The target is a MafI family immunity protein from Leeuwenhoekiella, or possibly one domain of it: MFADSLKTKIKELTKEILTDDWKANYSNKNTKSLGIQDAELIISDFLEHREYTCAFEHLEYVISETETQLTGEQAQKMEKLGLSLKMK

The starting binder is a nanobody: QVQLQESGGGLVQAGGSLRLSCAASGSINSNNMMGWYRQAPGKEREFVAAIIGDDITRYADSVKGRFTISRDNAKNTVYLQMNSLKPEDTAVYYCAVRFYSEGNKRYWGQGTQVTVSS

Co-folded model of the target and the binder:
């Protein structure tokens, strides 16, 4: 499997979804869970340890818990990543 | 400053179970990630499992479905229940805690040996 490709895709999609505006909105919405508040740091930590499934699972968790709306393109990227990680 | 002490390692036959414990001393609250890593001879240390906050759990693919991480915040202790053990699980298991809001500071335990005989 092309590990650098998975790391880059997860990292860039995380930045695309968990924007500064996203962070400001959820710090104001009384969502104080460590898993959400520090989501980008947690995902980055998993990526640096080559734990791509864990990083992706955390991104999925954050999107679901915060009901973040994805574009069609973003949703497709999430689905493709999920399929790639299950084939490992 | 935080100090971690693992216990519960030992020798077990393949298919058996062990429960590891890691007691943390010092100022620990639920704003952390606690987890387990392992290192077999001649291999790099690899991630095993983590619990983030109270109940968010993550597992390496190689242990998913066999290992369960949990914590007792009142005792500042994290546990790793290891079922269906395989010889490939043989390693020194290290407990770690990480504080993301404090410069990503990570503390390691001394390690506990787990040996799985075939």
């Amino acid at each position: 499997m092309f590990a650098d490709s998975l790391k880059t895709k997860i990292k860039e999609l995380t930045k695309e979804i968990l924007t500064d505006d996203w962070k400001a909105n959820y710090s104001n919405k009384n969502t104080k869970s460590l898993g959400i508040q520090d989501a980008e740091l947690i995902i980055s930590d998993f990526l640096e340890h080559r734990e791509y499934t864990c990083a992706f699972e955390h991104l999925e968790y954050v999107i679901s818990e915060t009901e973040t709306q994805l574009t069609g393109e973003q949703a497709q990227k999430m689905e493709k990543l999920g399929l790639s990680l299950k084939m490992k | 400053q935080v100090q971690l002490q693992e216990s519960g390692g030992g020798l077990v036959q393949a298919g058996g179970s062990l429960r590891l414990s890691c007691a943390a001393s010092g100022s620990i609250n639920s704003n952390n990630m606690m987890g387990w890593y392992r290192q077999a001879p001649g291999k790099e240390r690899e991630f095993v499992a983590a619990i983030i906050g109270d109940d968010i759990t993550r597992y390496a693919d190689s242990v998913k479905g066999r290992f369960t991480i949990s914590r007792d915040n009142a005792k500042n202790t994290v546990y790793l229940q290891m079922n269906s053990l395989k010889p490939e699980d043989t390693a020194v298991y290290y407990c770690a805690v990480r504080f993301y809001s404090e410069g990503n500071k990570r503390y390691w335990g001394q390690g506990t040996q787990v040996t799985v005989s075939s």

The site is largely helical. It offers hydrophobic side chains (L41, I42, F46, C54, Y61) among acids and histidines (D45, H49, E57, H58), with L34, G35, D38 and E51 on loops. The nanobody meets it with CDR2, CDR3 and part of its framework. Numbering runs sequentially along each chain and follows no antibody scheme. All structures here are computed, and every outcome is a prediction judged at the interface, with nothing measured. Each variant is compared with the template, the best design so far.

The first variant combines I56P and R58L in CDR2, and predicted affinity decreases sharply. In the template, I56 rests on the target's H58 and Y61, while R58 lies against F46, C54, E57 and H58 and hydrogen-bonds to that histidine. The variant has no reliable pose, and this pair alone cannot tell us which substitution is responsible.

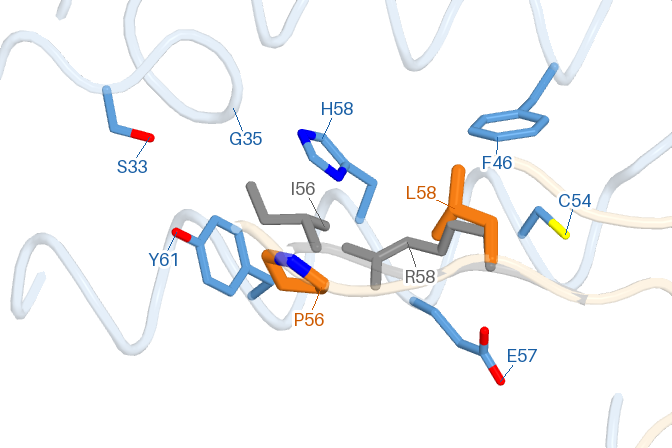
R58L and I56P, with the variant laid onto the earlier design's pose, near target F46, C54, E57, H58 and Y61; old side chains are gray, new ones orange and target residues blue. Here and below, any dashes link polar atoms that lie close in one sampled model; the discussion ignores those that don't recur across predictions.

N104L, in CDR3, leaves predicted affinity about the same. The asparagine only grazes the target's L41 and the leucine makes no lasting contact, so the added hydrophobic surface seems to find no partner. The template stays.

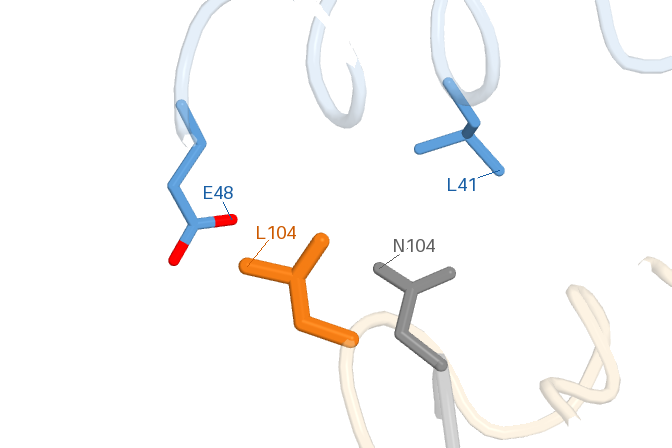
N104L with target L41 and E48.

I56P by itself comes out level in the prediction and is not kept. Proline holds on to the target's Y61 but loses H58, while the neighbouring binder D55 gains hydrogen bonds to the target's S33 and the backbone of G35, perhaps in compensation. Since proline is tolerated, suspicion for the earlier collapse falls on R58L.

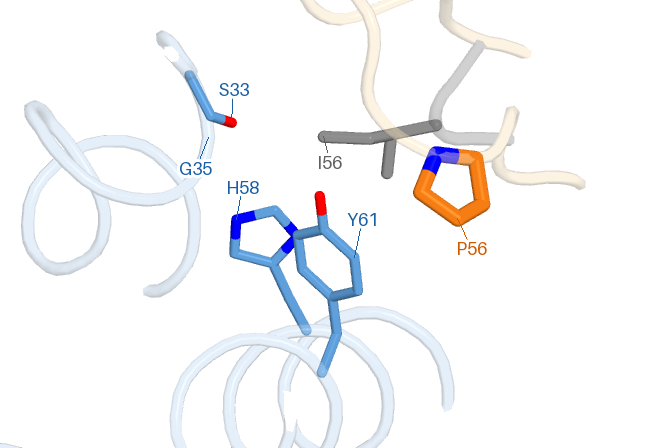
I56P with target S33, G35, H58 and Y61.

With Y59N, in CDR2, the prediction is again essentially unchanged. Both side chains merely brush the target's C54, and the binder's I52 slips off the target's L34 at no evident cost. The aromatic ring appears dispensable.

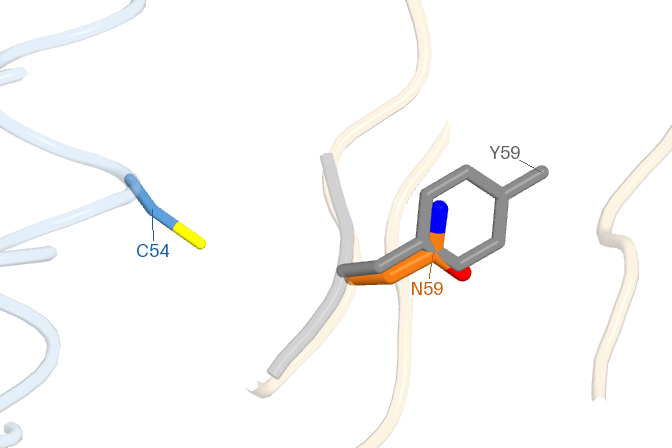
Y59N beside target C54.

Y59I is predicted to strengthen binding and becomes the template. Isoleucine has the same marginal contact with the target's C54, so contacts do not explain the gain. A β-branched residue might favor the strand conformation next to the binder's R58, but that is conjecture.

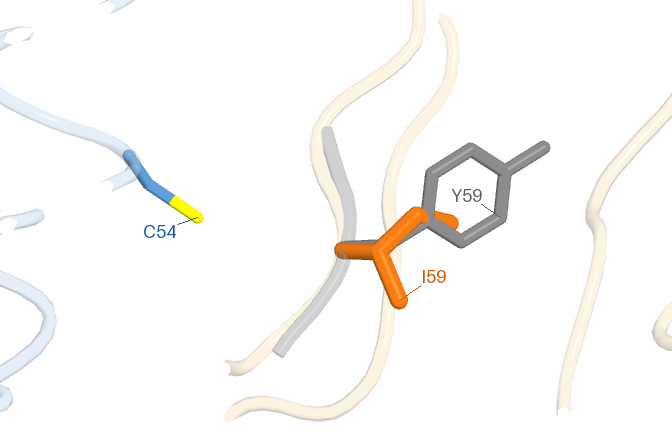
Y59I beside target C54.

Pairing R58L with I59Y puts the variant far behind in the prediction, without a credible pose. Restoring tyrosine makes this simply the starting nanobody plus R58L, so the lost pose can be traced to the arginine. Its long chain covers the target's F46 and C54 while its charged tip can bond to H58 near the acidic E57. Leucine offers only a shorter hydrophobic surface.

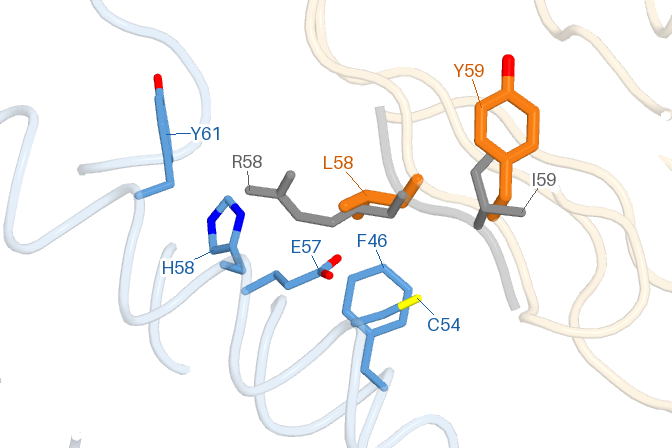
R58L and I59Y with target F46, C54, E57, H58 and Y61.

N31I in CDR1 together with I52S in CDR2 is far inferior by the score. In the template, I52 sits against the target's L34 and N31 just reaches it; the variant cannot be placed with confidence. Serine removes hydrophobic bulk and isoleucine removes a polar amide, and either could matter.

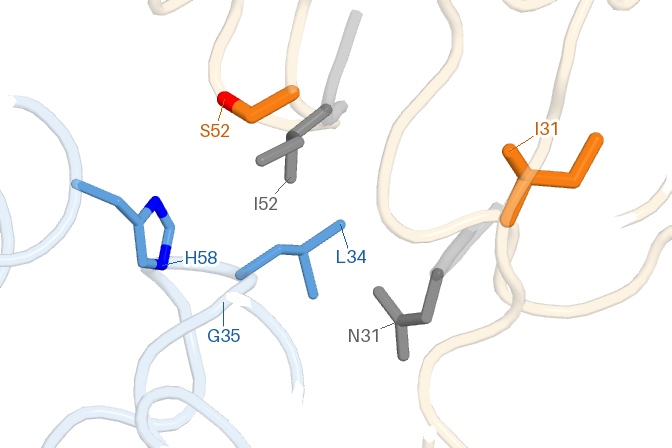
I52S and N31I with target L34, G35 and H58.

Predicted affinity increases with Y100F and K105I in CDR3, and both are carried forward. Phenylalanine keeps the tyrosine's contacts in this template, with the target's L34, G35, D38 and I42, and position 105 has no stable contact before or after. Nearby, the binder's M33 settles on the target's I42, its Y37 hydrogen-bonds to D45, and its S101 backbone bonds to D38. A ring without a hydroxyl may suit this partly hydrophobic patch, though the two substitutions cannot be separated.

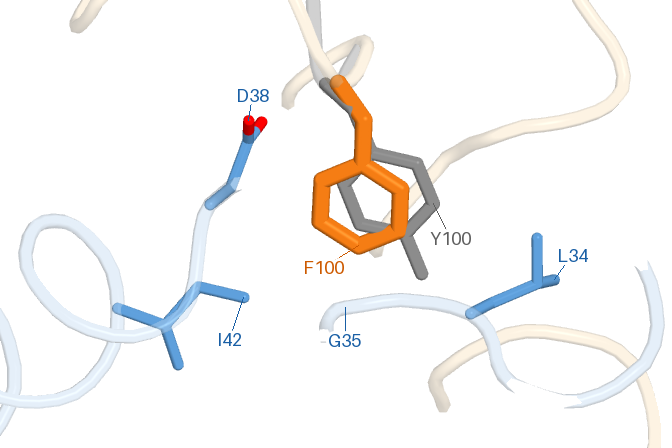
Y100F with target L34, G35, D38 and I42.

N31A is predicted to weaken binding greatly. The asparagine by now leans on the target's L34, which alanine hardly reaches. The interface also shifts: the binder's I52 trades L34 for I42, M33 loses I42 and Y37 loses its bond to D45. New contacts from binder D61 to target T53 and from F100 to L41 do not make up for it. N31 may help set how the binder sits against the L34 loop.

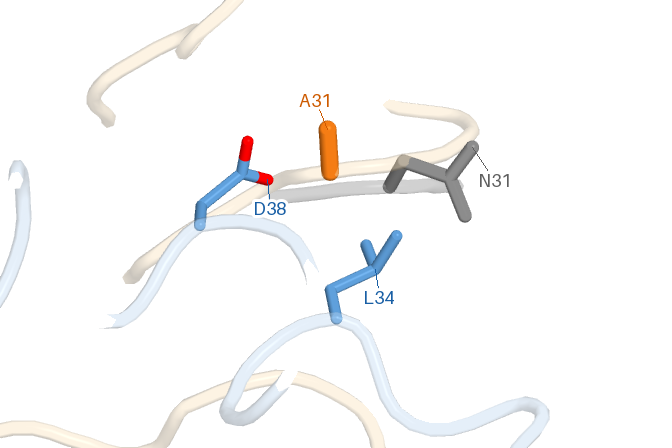
N31A with target L34 and D38, the old binder laid onto the new pose.

N29S, also in CDR1, comes out behind in the prediction, although neither residue holds a contact with the target. The binder's R98 gains contact with the target's D45, but F100 leaves G35 and the S101 backbone bond to D38 disappears. Any effect is presumably indirect, through the shape of the loops.

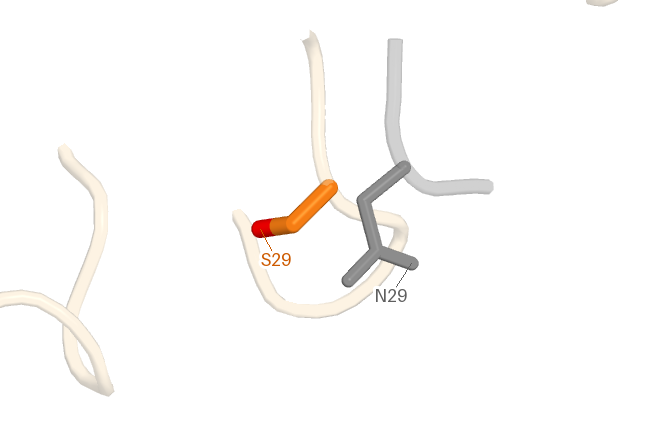
N29S, with no target residue close enough to be drawn.

For S101E in CDR3, predicted affinity increases, giving a new template. Glutamate preserves the backbone hydrogen bond to the target's D38 and adds contact with Q37, while the backbone of binder D61 gains a bond to the target's E51. An acid next to D38 is not an obvious choice, so the benefit may come from the longer side chain's reach more than from its charge.

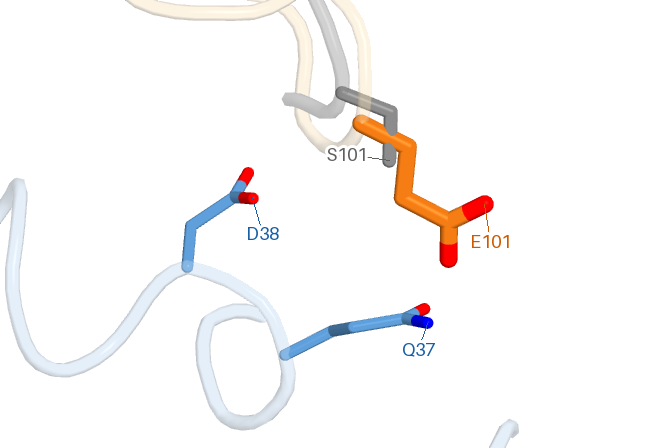
S101E with target Q37 and D38.

The next variant combines N29S with R98T in CDR3; it is superior by the score, and both substitutions are kept. R98, which formed a salt bridge with the target's D45 at the start, only skims L41, I42 and D45 in the template. Threonine makes no steady contact, nor does position 29. The binder's N31 gains a hydrogen bond to the target's G35 backbone, I56 reaches L34 and F100 reaches L41, while M33 loosens from I42 and F46 and Y37 loses its bond to D45. Removing a bulky arginine may let the loops reseat. Given how N29S fared alone, R98T is the likelier contributor, but the template has changed since then and R98T is never tested singly.

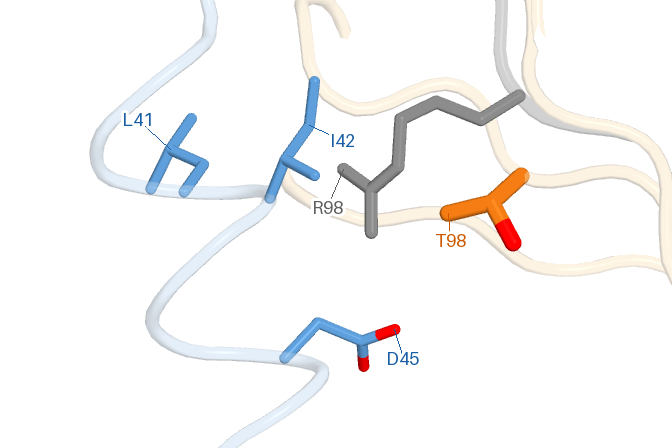
R98T with target L41, I42 and D45.

With S30G and N31R in CDR1, predicted affinity decreases. Arginine reaches the target's Q37 and forms a salt bridge with D38, but gives up the asparagine's contact with L34 and its bond to the G35 backbone. Glycine loses the serine's faint touch on L34, the binder's I52 moves from L34 to I42, and F100 leaves D45. The salt bridge apparently does not repay the lost fit, though added flexibility from glycine could share the blame.

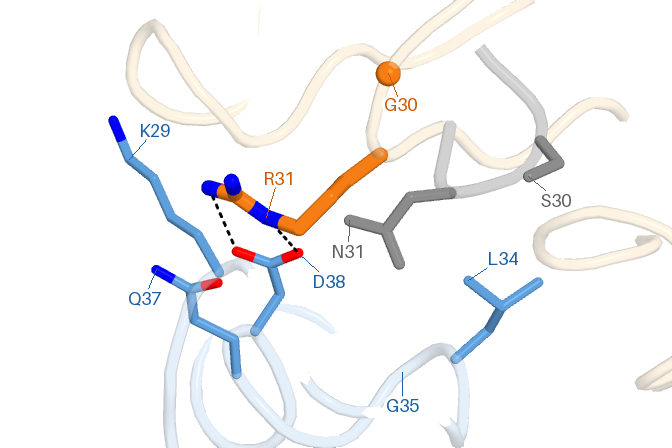
N31R and S30G with target K29, L34, G35, Q37 and D38.

M33K, in CDR1, is predicted to weaken binding severely, leaving no dependable pose. The methionine has only glancing contact with the target's D45 and F46. Lysine could in principle pair with D45, but it may instead bury a charge beside the phenylalanine or disturb the nanobody's own packing.

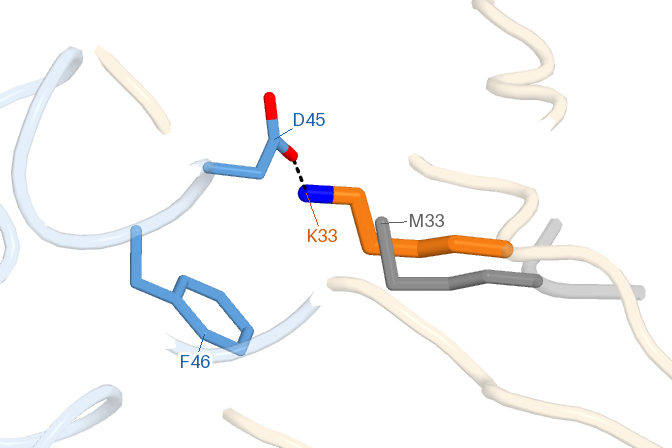
M33K with target D45 and F46.

I59T makes no appreciable difference to the prediction, so isoleucine stays. Threonine brushes the target's C54 just as lightly. It is also β-branched, which fits the idea that shape matters more here than contact.

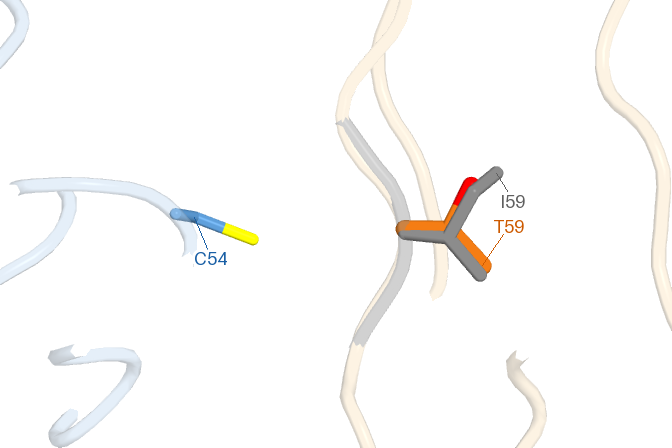
I59T beside target C54.

F100L comes out behind in the prediction. Phenylalanine spans the target's D38, L41, I42 and D45, whereas leucine retains only D38 and I42, and the bond from binder N31 to the G35 backbone is lost too. The patch seems to need the breadth of a ring as well as hydrophobicity.

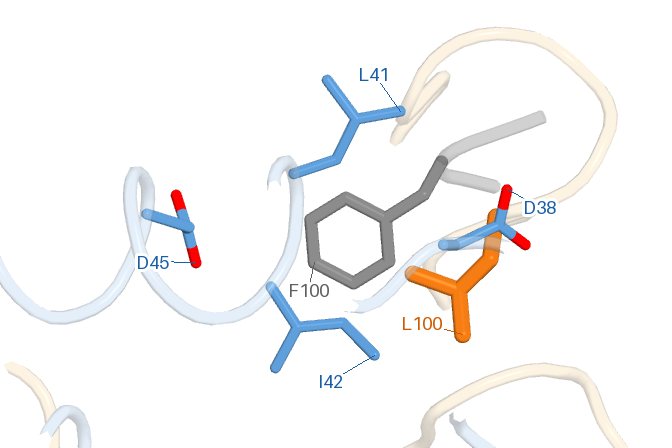
F100L with target D38, L41, I42 and D45.

The best design therefore carries N29S, Y59I, R98T, Y100F, S101E and K105I. It is far ahead of the starting nanobody in the prediction, with a confidently modelled interface: QVQLQESGGGLVQAGGSLRLSCAASGSISSNNMMGWYRQAPGKEREFVAAIIGDDITRIADSVKGRFTISRDNAKNTVYLQMNSLKPEDTAVYYCAVTFFEEGNIRYWGQGTQVTVSS

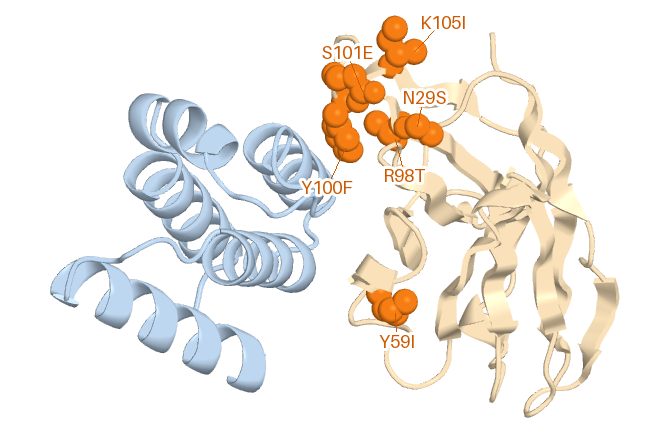
The whole final complex, with the target pale blue, the binder pale orange and side chains that differ from the start as orange spheres.

For this target, the predictions favor a binder with arginine at 58, lying across the target's F46, C54 and E57 and bonding to H58, and an aromatic ring at 100, phenylalanine in the best design, covering D38, L41, I42 and D45. At the target's L34–G35 loop they favor the compact amide of binder N31, accompanied by hydrophobic side chains at 52 and 56, the latter also reaching the target's Y61. Around these, binder Y37 and F47 both meet the target's H49, with F47 also covering F46 and E51. Binder D61 hydrogen-bonds to T53, and K64 and R106 form salt bridges with E57 and D45, though none of these supporting residues is varied.

At the margins, the predictions favor a β-branched residue at binder position 59, accept threonine at 98, and prefer glutamate to serine at 101, even though it ends up close to the like charge of the target's D38. The substitutions to avoid are leucine at 58 or 100, lysine at 33 and replacements of N31, most clearly alanine. Although the site is acidic, neither variant that adds a positive charge improves predicted binding, so preserving the close fit looks more useful than adding salt bridges.